Researcher: The target is a GIY-YIG nuclease from Marinicaulis flavus, possibly just one domain. Its site combines strands with helices and loops.

Target sequence: MAFYVYILASKKYGTLYIGMTDDLEKRIWERKEKVLKGFTAKYDVNQLVWYEMHDTRESAFIRERSMKKWSRNWKINLIERENPDWEDLSETWSS

Starting minibinder, the first parent sequence: MKKYTLEIEYLPKNGEPVILRAELDEETAELRIRDENGKEVGYLKFNLNDPEKRRQYEQIKAIFEKAEGKDESEKEQYFMDLLFLLKSFLN

The predicted pose of the binder on its target:
Amino acid sequence: MAFYVYILASKKYGTLYIGMTDDLEKRIWERKEKVLKGFTAKYDVNQLVWYEMHDTRESAFIRERSMKKWSRNWKINLIERENPDWEDLSETWSS
Amino acid sequence: MKKYTLEIEYLPKNGEPVILRAELDEETAELRIRDENGKEVGYLKFNLNDPEKRRQYEQIKAIFEKAEGKDESEKEQYFMDLLFLLKSFLN
């Protein structure tokens, strides 16, 4: 069973969200589901810009807790190591 | 009774950065989100006599409690937790 730590972005250099899940595809689908009318439509963060697989829930949990304390620059540097253009990594899943 | 506040600079996909301020009033069980001009962009009042609404209120309150005293980076995470939670209530 795999566990994932991931980063969502509103755009390149935008607002960032760090999460953890045991079902990355379902979680990203949930984040992208647009039932938003009114106030929450403007404030969505749903572009998957980084993720990391872990063999245990404990390892993922420790990583997520650590990353949530990181400076914004550290999060950006992590994303840009392998995804310098901030592409939405989930785009290949729908095909 | 306590009022909780949480404020972030939100960087939208389109448009200019905006300051969002969320306030939870424990006395009235009201959640308000305002932009930097004071315009209310979100509002919810919890009926605490309804067990489901009381549970939702406690989830919201827990986010504000976790965010107290945190730096800007951590506050961003908690603010987004708040918005995602509200999204789940309104669907």

Modeller: The site includes target strand residues L16, Y17 and I18, loop residues T15, F39 and V45, and helical Y43 and K68. All structures and binding effects here are computed, not measured.

Researcher: Round one is Y10N+D71E+E76S+F84M. Binder Y10 rests on target T15, Y43 and V45, E76 on target T15, and F84 on target Y17 and R31; D71 has no steady contact. Does this leave binding unchanged?

Modeller: No, predicted binding goes down, and no reliable pose emerges. Removing two aromatic rings probably costs packing, though no single edit can be blamed.

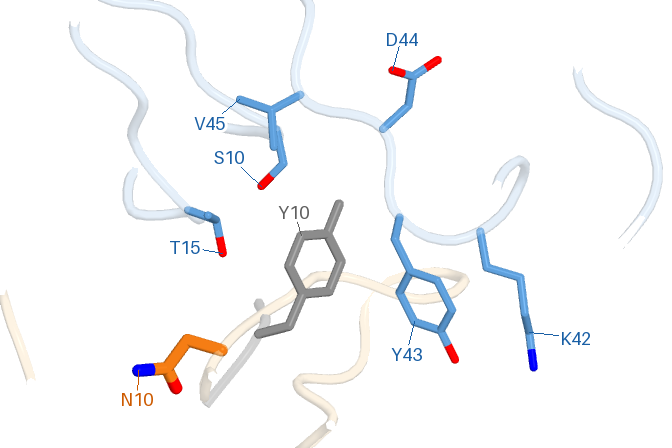
Y10N on the parent pose near target T15, Y43 and V45, with old side chain gray, new orange and target residues blue. In every panel, a dashed line is a polar contact in that particular model; some don't hold up in repeat predictions, and the text doesn't count them.

Researcher: Next is Y10S+L11M+E74P+L83R. Besides Y10, this replaces binder L11, whose backbone hydrogen-bonds to target S10 and T15, and E74 and L83, which touch target K69 and F39 respectively. Is it a weaker or stronger partner?

Modeller: Weaker, the predictions suggest, with no dependable placement. Serine cannot fill the ring's space, proline may disturb the helix, and arginine brings charge to a hydrophobic contact.

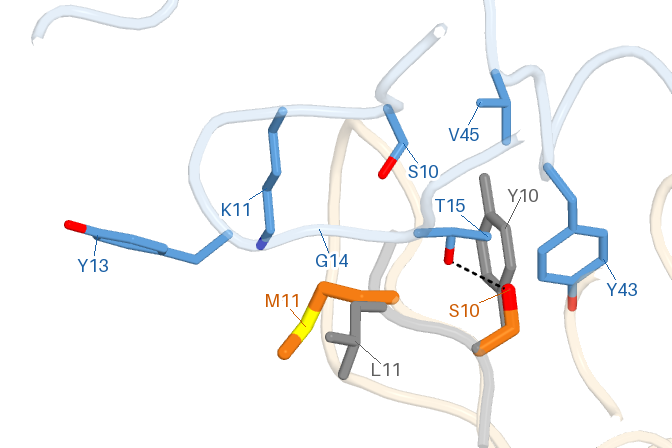
L11M and Y10S near target G14, T15, Y43 and V45.

Researcher: In K13P+L83V, binder K13 grazes target S10, K11 and Q47, while L83 meets target F39. Could this boost affinity?

Modeller: No, it likely reduces predicted binding, and the pose is uncertain. Proline may constrain the loop, or valine may be too short.

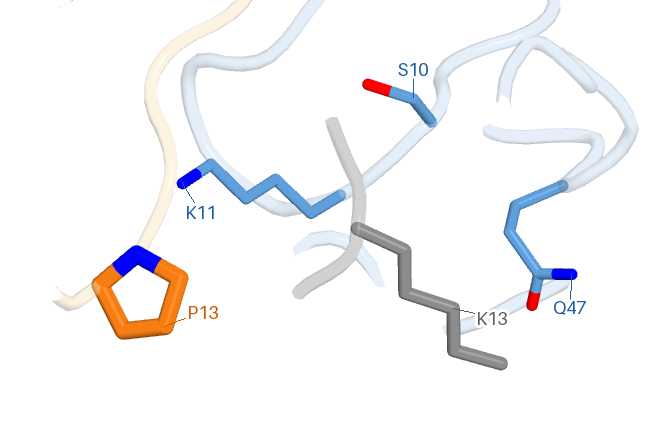
K13P on the parent pose beside target S10, K11 and Q47.

Researcher: With G42M+E76F, binder G42 brushes target F39, and E76 touches target T15 and hydrogen-bonds to the L16 backbone. Is it better, worse or the same as the parent sequence?

Modeller: Worse in prediction, without a convincing pose. Both edits add bulk, which might crowd the interface.

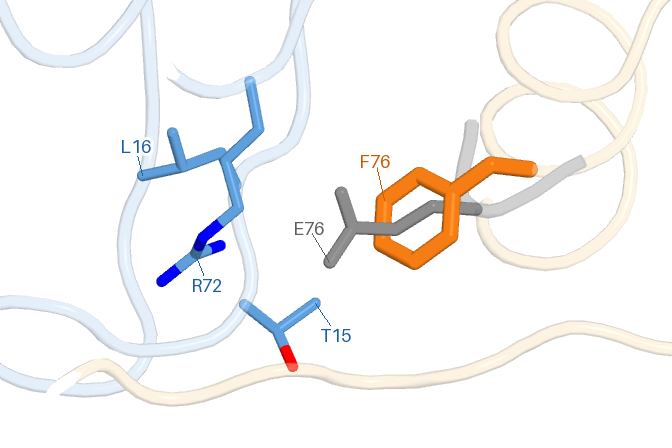
E76F near target T15, L16 and R72.

Researcher: Consider Y10F+L86A. Besides packing, binder Y10 hydrogen-bonds to the target D44 backbone; L86 skims target F39. Does binding stay unchanged?

Modeller: No, predicted binding rises greatly, making this the parent sequence. F10 keeps the packing on target T15, Y43 and V45, while A86 grazes target L36. Binder V41 gains a backbone hydrogen bond with target F39. The hydroxyl seems dispensable, but the two edits share the credit.

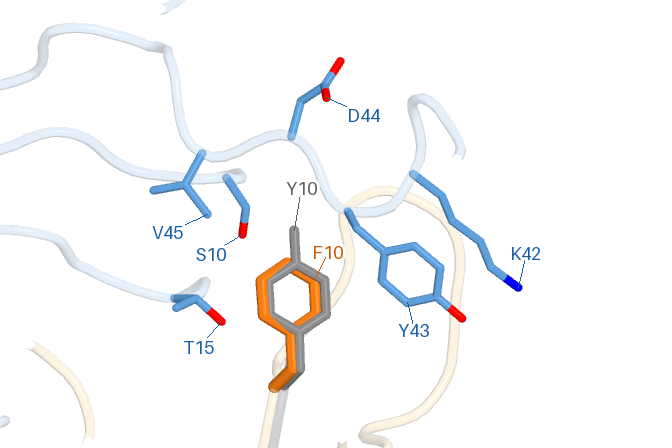
Y10F among target T15, Y43, D44 and V45.

Researcher: Now L11Y+K87A. Binder L11 holds target S10, G14 and T15; K87 lies along target K34, V35 and L36, hydrogen-bonding to the R31 and K34 backbones. Weaker or stronger?

Modeller: Weaker, as modelled, and in a different pose. Y11 moves onto target L16, I18, K68 and K75, while A87 only brushes target K37 and F39. The new contacts apparently fail to replace the old.

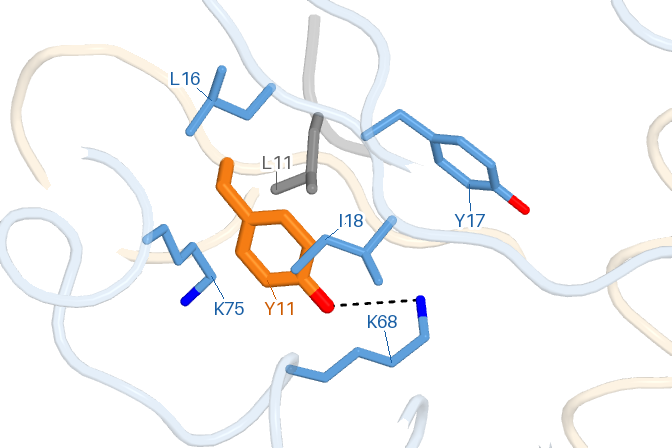
L11Y near target L16, I18, K68 and K75, with the old binder overlaid on the new pose.

Researcher: L11Y+S73D changes that same leucine and binder S73, which hydrogen-bonds to target K75 and the K68 and W70 backbones. Could it boost affinity?

Modeller: No, predicted binding drops sharply, with no trustworthy pose. Tyrosine is common to both recent losses, so it may fit this loop poorly.

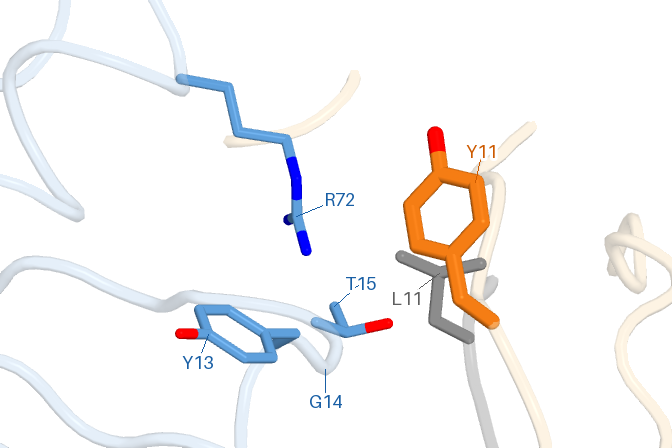
L11Y on the parent pose near target Y13, G14, T15 and R72.

Researcher: Take L11I+P12A+Y43I+Q77E. Alongside L11, binder P12 hydrogen-bonds through its backbone to target K11, Y43 grazes target K37, and Q77 hydrogen-bonds to the target L16 and I18 backbones. Better, worse or the same?

Modeller: Worse, by prediction, and the pose shifts. I11 moves to target L16 and I18, A12 to target R72, and I43 loses contact. E77 forms a salt bridge with target R27. Glutamate lacks glutamine's side-chain hydrogen-bond donor, which may loosen the hold on the target strand.

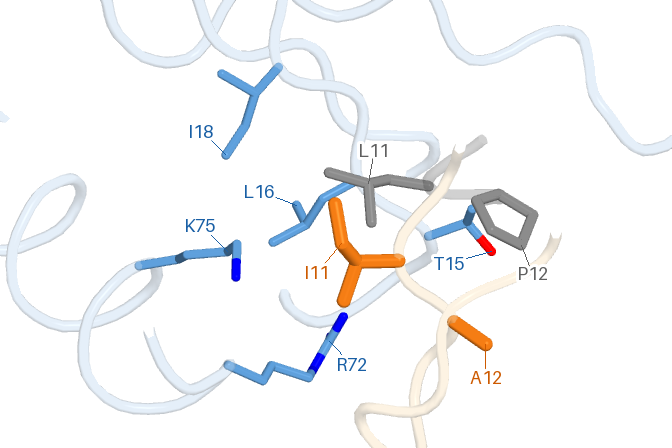
L11I and P12A near target L16, I18 and R72, with the old binder overlaid on the new pose.

Researcher: In A29G+S73D, binder A29 has no steady target contact, and S73 bonds to target K68, W70 and K75. Is binding unchanged?

Modeller: No, computed binding goes up, and this becomes the parent sequence. D73 sits against target S71 and R72, binder D81 gains a salt bridge to target K68, and G29 stays off the interface. An acid plausibly suits this basic patch, though its effect is not isolated.

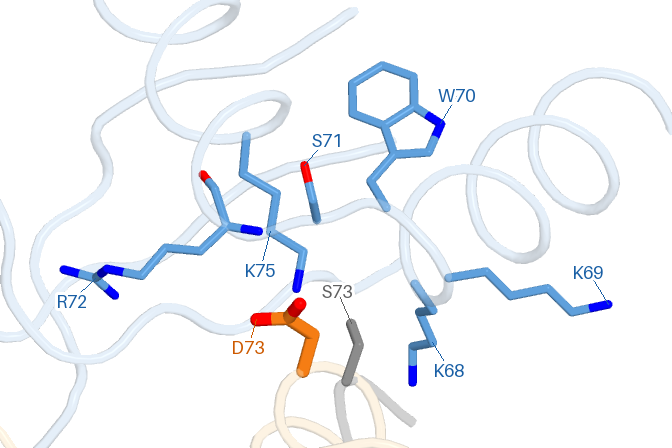
S73D beside target K68, W70, S71, R72 and K75.

Researcher: L11Y+L83I alters the binder's contacts with target S10, G14 and T15 and with target F39. Is it a weaker or stronger partner?

Modeller: Much weaker, the predictions indicate, with no settled pose. Tyrosine 11 has now fared badly with three different companions, making it the likelier cause.

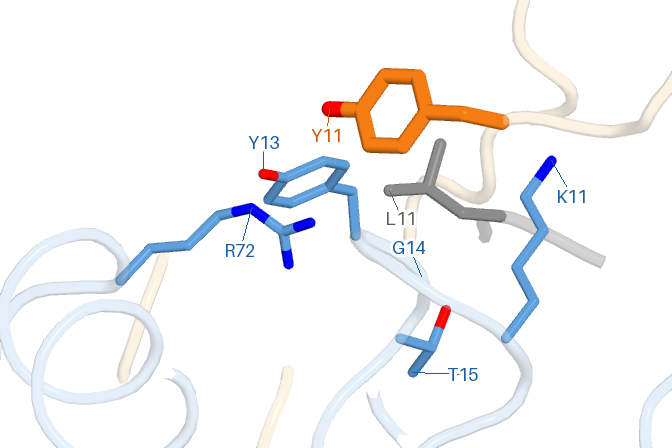
L11Y on the parent pose near target G14, T15 and R72.

Researcher: Next comes K3I+L83I+K87A+L90Q. Binder K3 has no steady contact, L83 meets target F39, K87 touches target K34 and L36 and pairs with D44, and L90 leans on target K37. Could this boost affinity?

Modeller: Yes, it likely boosts predicted binding, giving a new parent sequence. I3 stays clear, I83 keeps target F39, and A87 nestles against target V35 and L36. Q90 hydrogen-bonds to the target V35 and K37 backbones, perhaps offsetting the lost salt bridge. Elsewhere, binder K13 engages target K42, and E76 pairs with target R72. No edit earns sole credit.

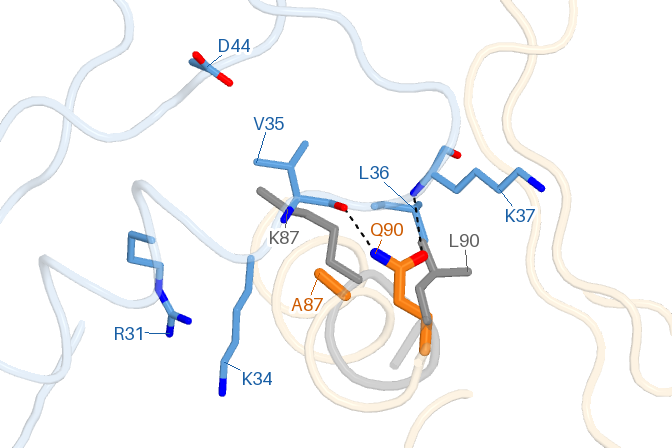
K87A and L90Q along target K34, V35, L36, K37 and D44.

Researcher: With P12V+M80T, binder P12 contacts target K11 and K42, and M80 spans target T15, Y17 and V45. How does it compare with the parent sequence?

Modeller: It is predicted to be far worse. V12 keeps the bond to target K11 but packs on target Y43. T80 loses target T15, and the salt bridge to target R72 disappears. Threonine is probably too short, though losing proline's rigidity may also matter.

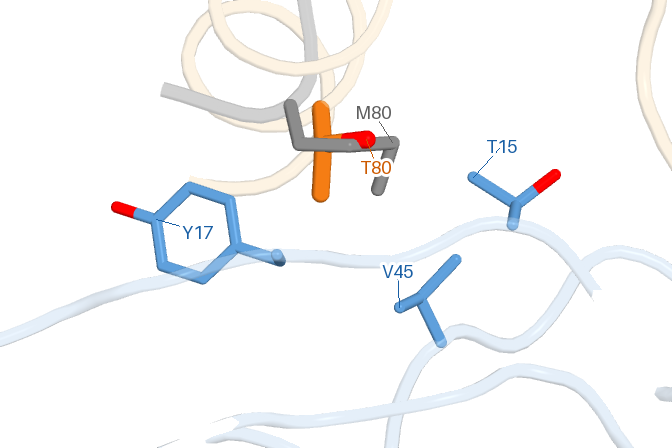
M80T beside target T15, Y17 and V45.

Researcher: P12A+Y43V+L44K+Q90S changes that proline again. Binder Y43 skims target L36 and K37, L44 has no steady contact, and Q90 grips the target V35–K37 loop. Does binding stay unchanged?

Modeller: No, modelled binding falls steeply. V43 gains a backbone bond with target K37 and K44 grazes target L36, but A12 loses the bond to target K11, and S90 loses contact. Serine likely cannot reach as glutamine does.

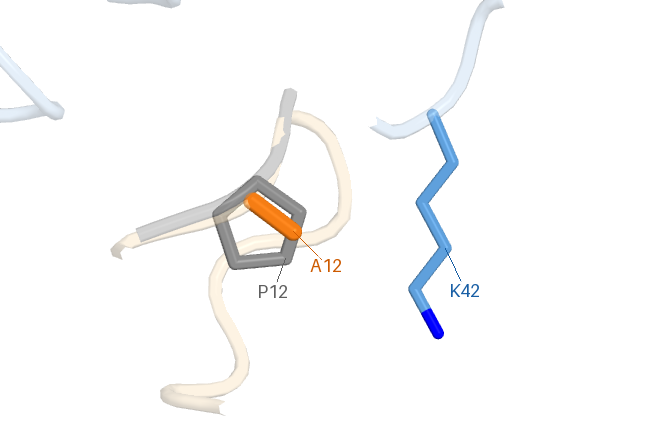
P12A beside target K42.

Researcher: In F10Q+L20G, binder F10 covers target T15, Y43 and V45, and L20 also touches target Y43. Weaker or stronger?

Modeller: Far weaker, as computed. The pose shifts, Q10 merely brushes target R72, G20 hardly meets target Y43, and binder L11 loses its usual contacts. Stripping hydrophobic cover from target Y43 probably unseats the neighboring binder loop.

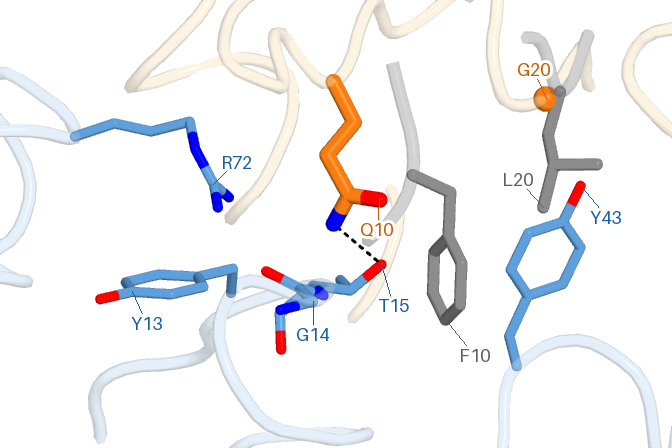
F10Q and L20G near target T15, Y43 and R72, with the old binder overlaid on the new pose.

Researcher: Now D73N+E76P+Q77W+M80F, all in one binder helix. D73 touches target S71, E76 pairs with target R72, Q77 bonds to target L16 and I18, and M80 spans target T15, Y17 and V45. Could this boost affinity?

Modeller: No, predicted binding drops heavily. N73 bonds to the target W70 backbone, and both new rings pack on target Y17, but W77 loses the strand hydrogen bonds and P76 the salt bridge. Extra bulk apparently cannot compensate, and proline may distort the helix.

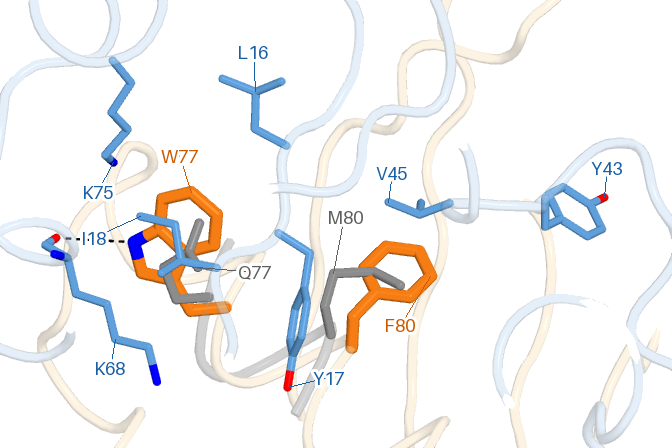
Q77W and M80F near target Y17, I18, V45 and K68.

Researcher: Consider F10I+L11K+M80N+D81I. Binder F10, L11 and M80 surround target T15, while D81 hydrogen-bonds to target Y17 and pairs with target K68. Better, worse or the same?

Modeller: Far worse in prediction, with no credible pose. Polar groups replace hydrophobic ones at 11 and 80, and the reverse happens at 81, probably mismatching both surfaces.

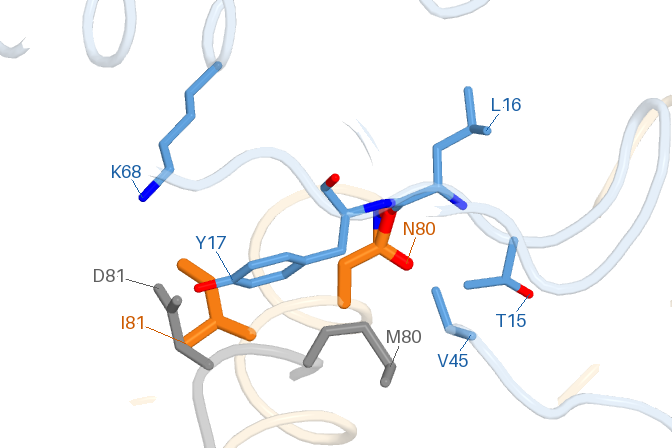
M80N and D81I near target T15, Y17, V45 and K68.

Researcher: Which design is best overall?

Modeller: The one carrying K3I+Y10F+A29G+S73D+L83I+L86A+K87A+L90Q. It has a confidently modelled interface and is predicted to bind far better than the start.

Its sequence: MKIYTLEIEFLPKNGEPVILRAELDEETGELRIRDENGKEVGYLKFNLNDPEKRRQYEQIKAIFEKAEGKDEDEKEQYFMDLIFLAASFQN

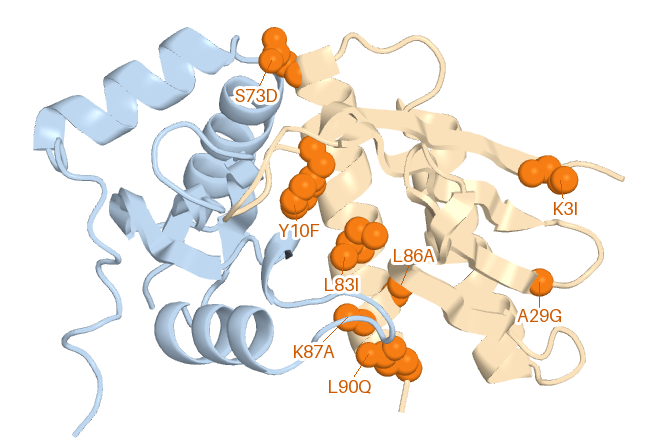
The final complex, target pale blue and binder pale orange, with side chains differing from the start as orange spheres.

Researcher: What does this target want from a binder?

Modeller: Edits always come in groups, so individual preferences are inferences. The predictions favor a hydrophobic center: binder F10, L20 and M80 over target T15, Y43 and V45, F84 on target Y17, and I33 and I83 on target F39. They favor keeping binder L11 and P12, whose backbones hold the target S10–T15 loop.

Around that center, they favor glutamines at binder 77 and 90 to hydrogen-bond with target backbone, and acids at 73, 76 and 81 near target R72 and K68, with alanine accommodated at 86 and 87. They disfavor losing the ring at binder 10, tyrosine at 11, short polar residues at 80, and proline within the binding helix.